# Substitutions in a nanobody against a bacterial CENP-V/GFA protein

The surface this nanobody covered was mostly loop: a proline-rich turn, the C-terminal tail and some neighbouring strand residues of a bacterial CENP-V/GFA domain-containing protein. Every structure and binding effect described here was computed, not measured.

Target sequence: MKLEGGCYCGNVRYVAEGDPAMKAQCHCRECQYITGGSPNMFMLMPSSGFRYTKGEPKQFSRSDLDNPVTREFCPNCGTHLLTRRPGLPPVIIKIGTLDDPAQFGEPQMAIFTVDKQSFHQIPQGVPAFERLPPRA

Starting nanobody: QVQLVESGGGLVQPGGRLRLSCAASGFDFNIESIQWYRQSPGTERELVAAILFFPKYTDYGDSVKGRFTISRDNAKTTVYLEMNSLKPEDTATYYCSAFSDDHEYWGRGTQVTVSS

In silico complex, binder last:
């Protein structure tokens, strides 16, 4: 599939091509900070199919953590575009930045529900895990 | 002790093939991903291929797409890099890295030389 997206002000734009490795919602506290309190709806997209087509994001990583994630956001409007996690080769696209968010469809799972707030919703029929799914 | 051991390197003619192995041992936690990198003298380290164990995902650098394949064995202790249609520009030291429990581990590398 081909995704196009960018920040709210239009200064940073991207394209992401390929098949999503996963579509999910994350309830962890870190995700709540970046979404303003909602679950983070995200797609794992192949990094080889991803590129910025306009502008450059600013990056942030917590300096107090070992191997922190890197958060990329628009330096002008603050829109959080994606996260890169060490050891996770795909990029983590924030679906609110898609030109057509309907391309997300439905999450395949809900993760880190140990941090779920009472005002979060998990769609009926979507498997939920307190942390990550059990390994095979 | 945690170990990553690369093997299968060597000298091969252009158009040839090699299979590299990255054998993992001593890990207390599941390995999340393994990545192959390569480096020639005077160059920066280049991502060659990546495999993510969950969700299942593989990806490749542009210069090796269609020629190289990353896979893992059923016991999940060894990751392979099948290298076909080798070119002189594939000459490099090949390293594997693994992520487990938010830590990155590296092998010592294996030399691949593609020459007549």
């Amino acid at each position: 599939m081909k995704l196009e997206g960018g920040c709210y002000c239009g200064n940073v734009r991207y394209v992401a091509e390929g098949d999503p490795a996963m579509k999910a919602q994350c309830h962890c506290r870190e995700c709540q900070y970046i979404t303003g309190g909602s679950p983070n709806m995200f797609m794992l997209m192949p990094s080889s199919g991803f590129r910025y087509t306009k502008g450059e994001p600013k990056q942030f990583s917590r300096s107090d953590l070992d191997n922190p994630v890197t958060r990329e956001f628009c330096p002008n409007c603050g829109t959080h575009l994606l996260t890169r996690r060490p050891g996770l080769p795909p990029v983590i696209i924030k679906i609110g930045t898609l030109d057509d968010p309907a391309q997300f469809g439905e999450p395949q799972m809900a993760i880190f529900t140990v941090d779920k707030q009472s005002f979060h919703q998990i769609p009926q029929g979507v498997p939920a895990f307190e942390r990550l799914p059990p390994r095979a | 002790q945690v170990q990553l051991v690369e093997s299968g390197g060597g000298l091969v003619q252009p158009g040839g093939r090699l299979r590299l192995s990255c054998a993992a041992s001593g890990f207390d936690f599941n390995i999340e991903s393994i990545q192959w990198y390569r480096q020639s003298p005077g160059t920066e380290r280049e991502l060659v291929a990546a495999i993510l164990f969950f969700p299942k995902y593989t990806d490749y650098g542009d210069s090796v797409k269609g020629r190289f394949t990353i896979s893992r064995d059923n016991a999940k202790t060894t990751v392979y890099l099948e290298m076909n249609s080798l070119k002189p520009e594939d000459t490099a030291t090949y390293y594997c890295s693994a992520f487990s429990d938010d830590h990155e581990y590296w092998g010592r590398g294996t030399q691949v030389t593609v020459s007549s």

Numbering runs sequentially along each chain, not by an antibody scheme. All substitutions were in the binder, and each candidate was built from and compared with the incumbent, the leading design at that point.

## L to F at position 52, P to G at position 55, D to E at position 59

This CDR2 candidate came out far behind in the prediction. L52 had rested on target L88, P89 and P90, P55 had met target A21, M22 and L44, and D59 had hydrogen-bonded to target S48. No reliable pose emerged, so crowding by phenylalanine and lost packing from glycine were only possible explanations.

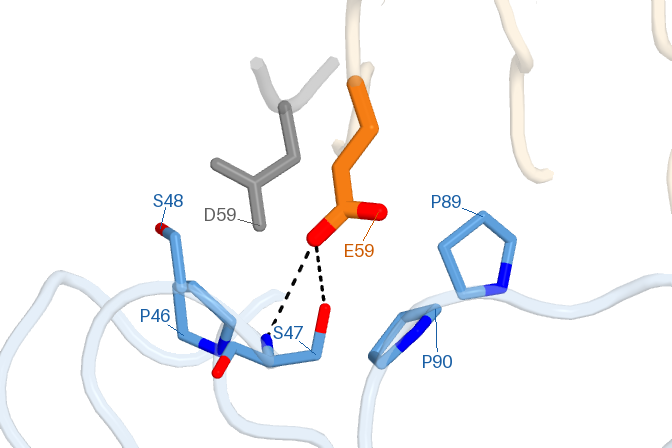
D to E at position 59 near target S47 and S48, with the old side chain gray, the new one orange and target residues blue. Dashes in these pictures mark polar contacts in a single prediction; a bond that most other predictions lack is treated as absent in the text.

## L to M at position 52, Y to E at position 57, F to I at position 99

The prediction put this candidate far behind too, without a trustworthy pose. Besides changing L52, it removed rings from CDR2 and CDR3: Y57 had covered target A21, P46, P89 and P90, and F99 had covered target P86 and G87. Charged glutamate plausibly suited that nonpolar surface poorly.

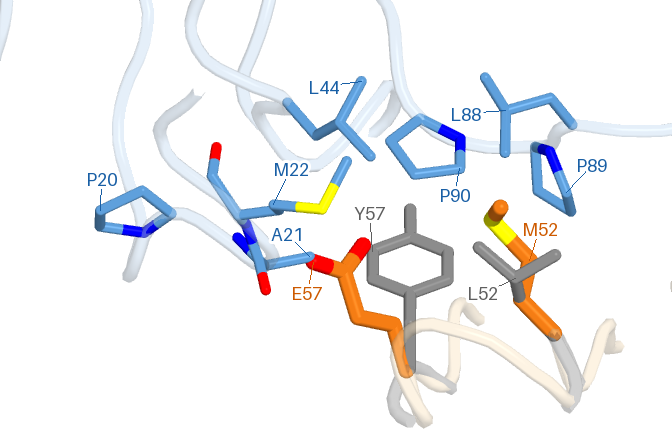
Y to E at position 57 and L to M at position 52, overlaid on the incumbent's pose near target A21 and L88–P90.

## D to I at position 28, F to N at position 99, H to G at position 103

This candidate came out behind, and its placement was uncertain. D28 in CDR1 had made no lasting contact, and H103 in CDR3 had only grazed target N67. That left the loss of the F99 ring from target P86 and G87 as the likeliest suspect.

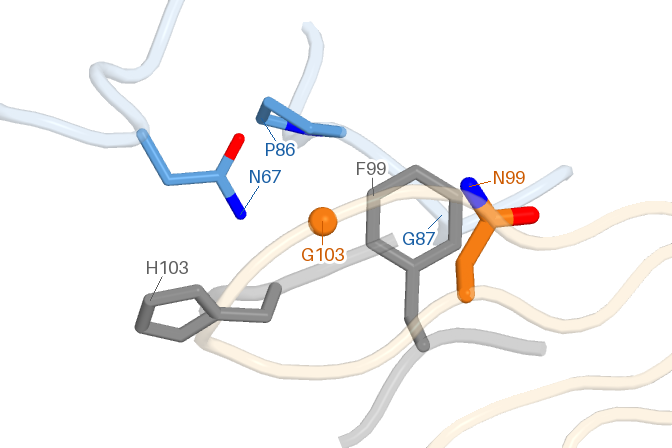
F to N at position 99 and H to G at position 103, with target N67, P86 and G87.

## P to V at position 55, F to Y at position 99

The pair came out far ahead in the prediction and became the incumbent. V55 touched only target M22, while Y99 kept the ring against target P86 and G87.

The whole pose shifted. Binder E32 reached target L132, and binder Q35 and the F53 backbone hydrogen-bonded to the backbones of target G87 and A136, respectively. Binder N30 left target R135, and L52 left target P89 and P90. Replacing the rigid proline may have let CDR2 settle differently, but neither substitution was tested alone.

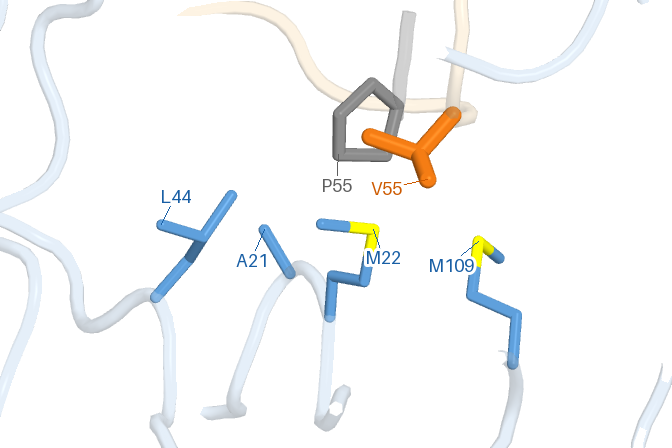
P to V at position 55 beside target A21, M22, L44 and M109.

## F to Y at position 53, F to L at position 54, D to E at position 59

These CDR2 substitutions fell far behind in the prediction. F54 had spanned target M22, L44, L88, L132 and P133, whereas leucine reached only L132 and P133, suggesting an underfilled hydrophobic site. Y53 added contact with target R135, and E59 traded packing against target P89 for a hydrogen bond to target S47. Binder D101 lost its salt bridge to target R131.

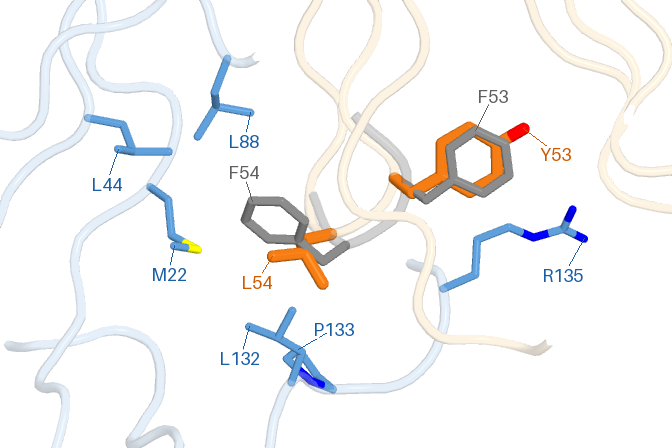
F to L at position 54 and F to Y at position 53, with target M22, L88, L132 and R135.

## F to Q at position 53, F to Y at position 54

Again the candidate came out far behind. Q53 preserved the backbone hydrogen bond to target A136, but Y54 lost target L44 and L88. Meanwhile binder F29 gained target R131, and N30 hydrogen-bonded to the tail's backbone. These mixed changes did not clearly explain so large a drop.

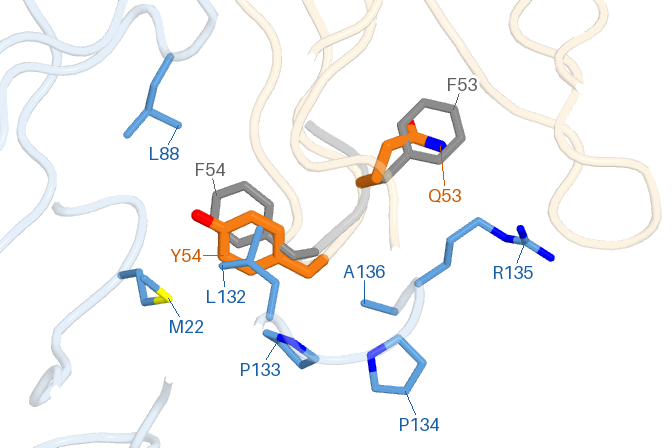
F to Y at position 54 and F to Q at position 53, with target M22, L88 and L132–A136.

## A to L at position 50, F to D at position 53, Y to T at position 99

The prediction left this candidate far behind and could not place it reliably. A50 in CDR2 had sat against target P89, where leucine may have been too bulky. Aspartate put a charge near the end of the target's tail, and threonine removed the ring from target P86 and G87.

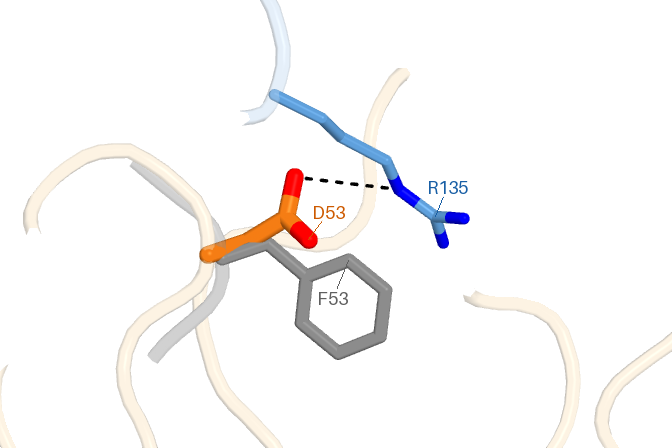
F to D at position 53 beside target R135.

## N to Y at position 30, Y to W at position 57

These larger side chains came out far behind. In CDR1, N30 had touched target P134; Y30 added target L132, R135 and a hydrogen bond to the P133 backbone. W57 met target A21 and P90, just as tyrosine had. The salt bridge from binder D101 to target R131 disappeared, but the contacts offered no convincing cause.

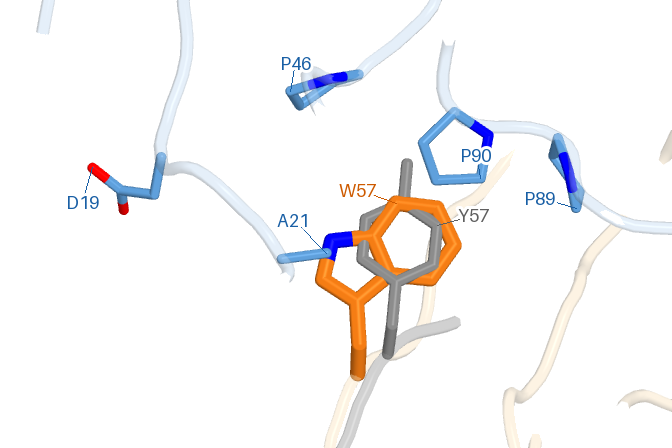
Y to W at position 57 near target A21, P89 and P90.

## L to I at position 52, F to Y at position 54, Y to V at position 57

This candidate finished about level in the prediction, and the incumbent stayed. I52 added target P89 to L88, Y54 kept only target L132 and P133, and V57 exchanged target A21 for P89. Binder V55 moved from target M22 to A21, Y99 gained target N67, and Q35 and A50 lost their contacts. Repacking may have balanced the losses, and tyrosine at 54 was tolerable in this combination.

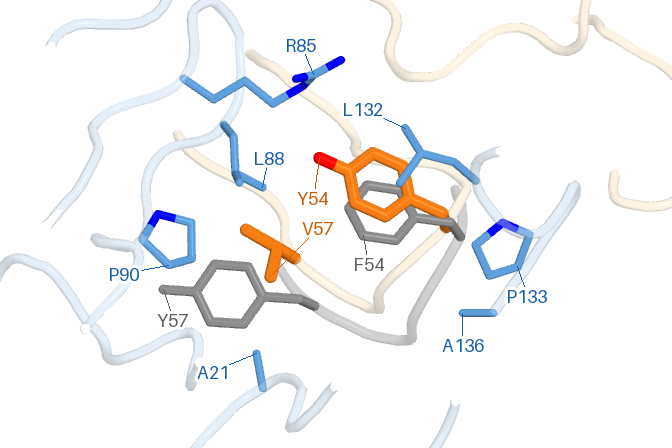
F to Y at position 54 and Y to V at position 57, with target A21, P90, L132 and P133.

## N to I at position 30, H to F at position 103

The prediction barely moved, so neither substitution was kept. I30 added target L132 to P134, and F103 merely brushed target D66 and N67. Binder D101 again lost target R131, which suggested that this salt bridge was dispensable.

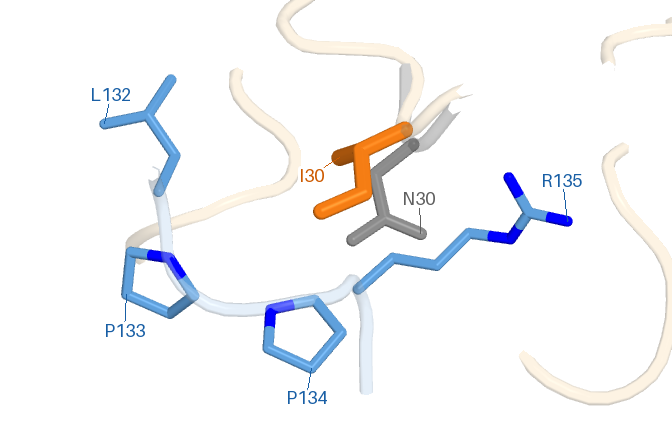
N to I at position 30 beside target L132 and P134.

## F to E at position 29, E to F at position 32, F to L at position 53

This candidate came out ahead and took over as incumbent. In CDR1, E32 had formed a salt bridge with target R85 and touched L132; F32 instead lay against target R85, G87 and L88. L53 kept the backbone bond to target A136 and added R135. Position 29 made no lasting contact either way.

Binder D102 lost its salt bridge to target R85, and N74 its backbone bond to target R135. Burying a ring against the turn plausibly outweighed exposed charge pairs, though no substitution was isolated.

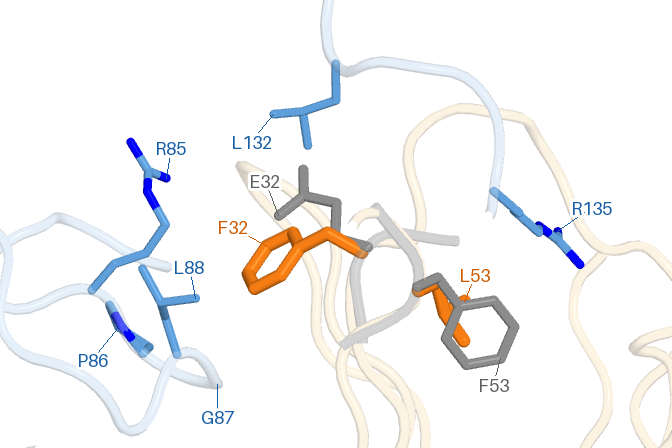
E to F at position 32 and F to L at position 53, with target R85–L88 and R135.

## L to I at position 52, L to R at position 53, Y to F at position 99

In the prediction, this trio came out behind. I52 extended from target L88 to P89 and P90, F99 matched tyrosine's contacts, and binder E104 gained target N67. R53 retained the backbone bond but lost contact with target R135, perhaps through repulsion between the arginines.

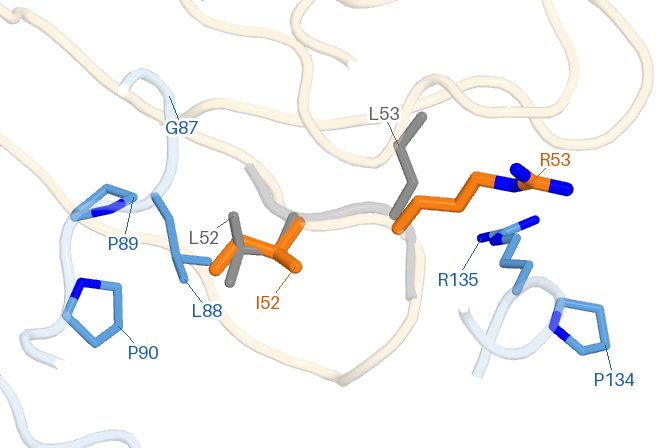
L to I at position 52 and L to R at position 53, with target L88–P90 and R135.

## F to L at position 27, L to I at position 53, E to Q at position 104

The result was roughly a tie, leaving the incumbent in place. L27 in CDR1 and I53 both kept contact with target R135, although I53 lost the backbone bond to target A136. Q104 in CDR3 gave up only a faint contact with target N67. Different nonpolar shapes appeared acceptable along the tail.

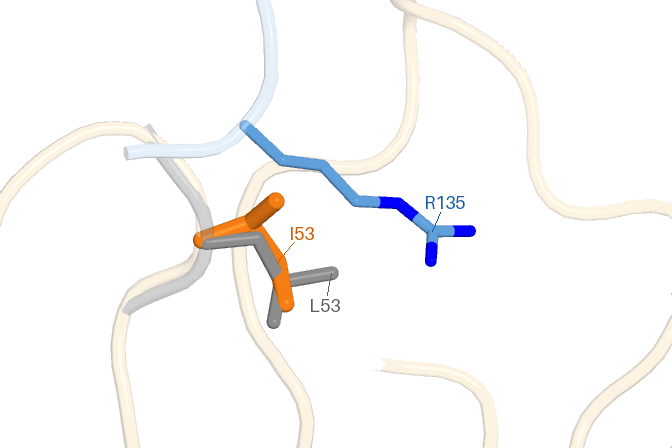
L to I at position 53 beside target R135.

## F to L at position 27, L to F at position 52, D to S at position 59

This candidate landed far behind, with no dependable pose. Leucine at 27 had just been tolerated, so suspicion fell on phenylalanine crowding target L88 or serine losing the contact D59 had made with target P89.

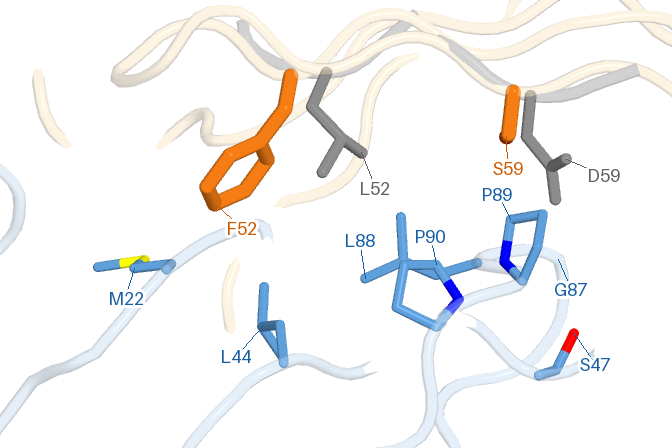
L to F at position 52 and D to S at position 59, with target S47 and L88–P90.

## V to I at position 55, D to L at position 101, H to N at position 103

The prediction put this candidate ahead, making it the incumbent. I55 added target A21 to M22. In CDR3, L101 gave up the salt bridge to target R131, nestled against target R85 and F112, and hydrogen-bonded to R85 through its own backbone. N103, like histidine, only skimmed target N67, and binder F54 lost target L44. Added hydrophobic burial at 55 and 101 was a plausible source of the gain.

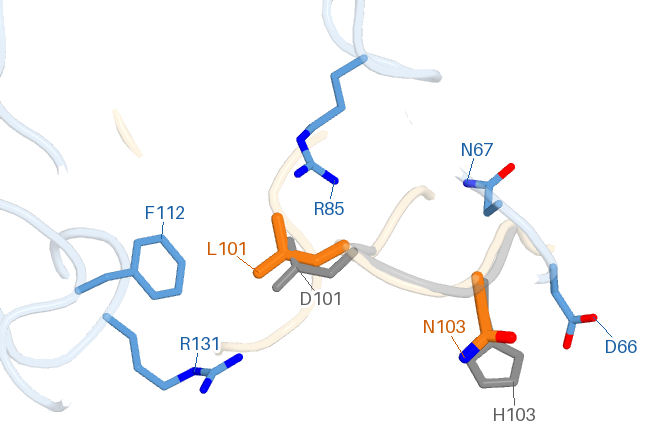
D to L at position 101 and H to N at position 103, with target N67, R85, F112 and R131.

## F to Q at position 32, S to K at position 33, L to M at position 52

This candidate came out far behind, and its pose was unresolved. F32 had covered target R85, G87, L88 and L132, S33 in CDR1 had hydrogen-bonded to the target G87 backbone, and L52 had touched target L88. Losing the ring or forcing a long lysine against the turn could each have disrupted the fit.

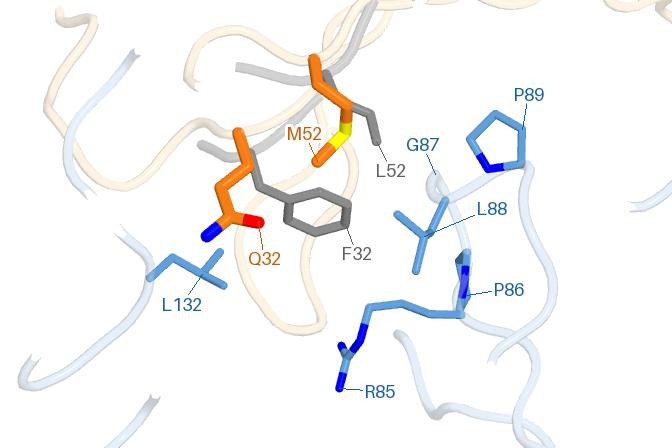
F to Q at position 32 and L to M at position 52, overlaid on the incumbent's pose near target R85–P89 and L132.

## What the predictions favored

The overall best design carried E29, F32, L53, I55, Y99, L101 and N103. It came out far ahead of the start, with a confidently predicted interface.

Final nanobody: QVQLVESGGGLVQPGGRLRLSCAASGFDENIFSIQWYRQSPGTERELVAAILLFIKYTDYGDSVKGRFTISRDNAKTTVYLEMNSLKPEDTATYYCSAYSLDNEYWGRGTQVTVSS

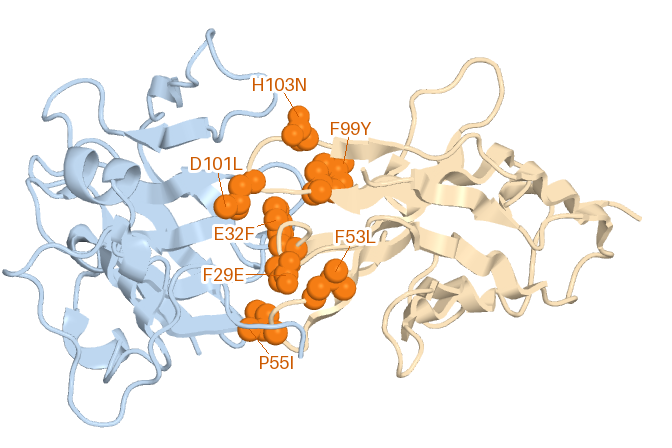
The final complex, with the target pale blue, the binder pale orange and side chains that differ from the start as orange spheres.

The predictions favored close, largely nonpolar cover of the target's R85–P90 turn. That meant aromatic rings at binder positions 32 and 99, S33 and Q35 hydrogen-bonding to the target G87 backbone, and leucine or perhaps isoleucine at 52. Around the turn, they favored an aromatic at 54 reaching target L132 and P133, a branched aliphatic at 55 against target M22, and leucine at 101 against target R85 and F112. Y57 covered target A21, P89 and P90, while nonpolar residues at 27 and 53 suited the tail near target R135.

Salt bridges to target R85 and R131 appeared expendable. Because substitutions always came in groups, the warnings were tentative, but the predictions went against candidates with phenylalanine or methionine at 52, a charge at 33, 53 or 57, or no ring at 99.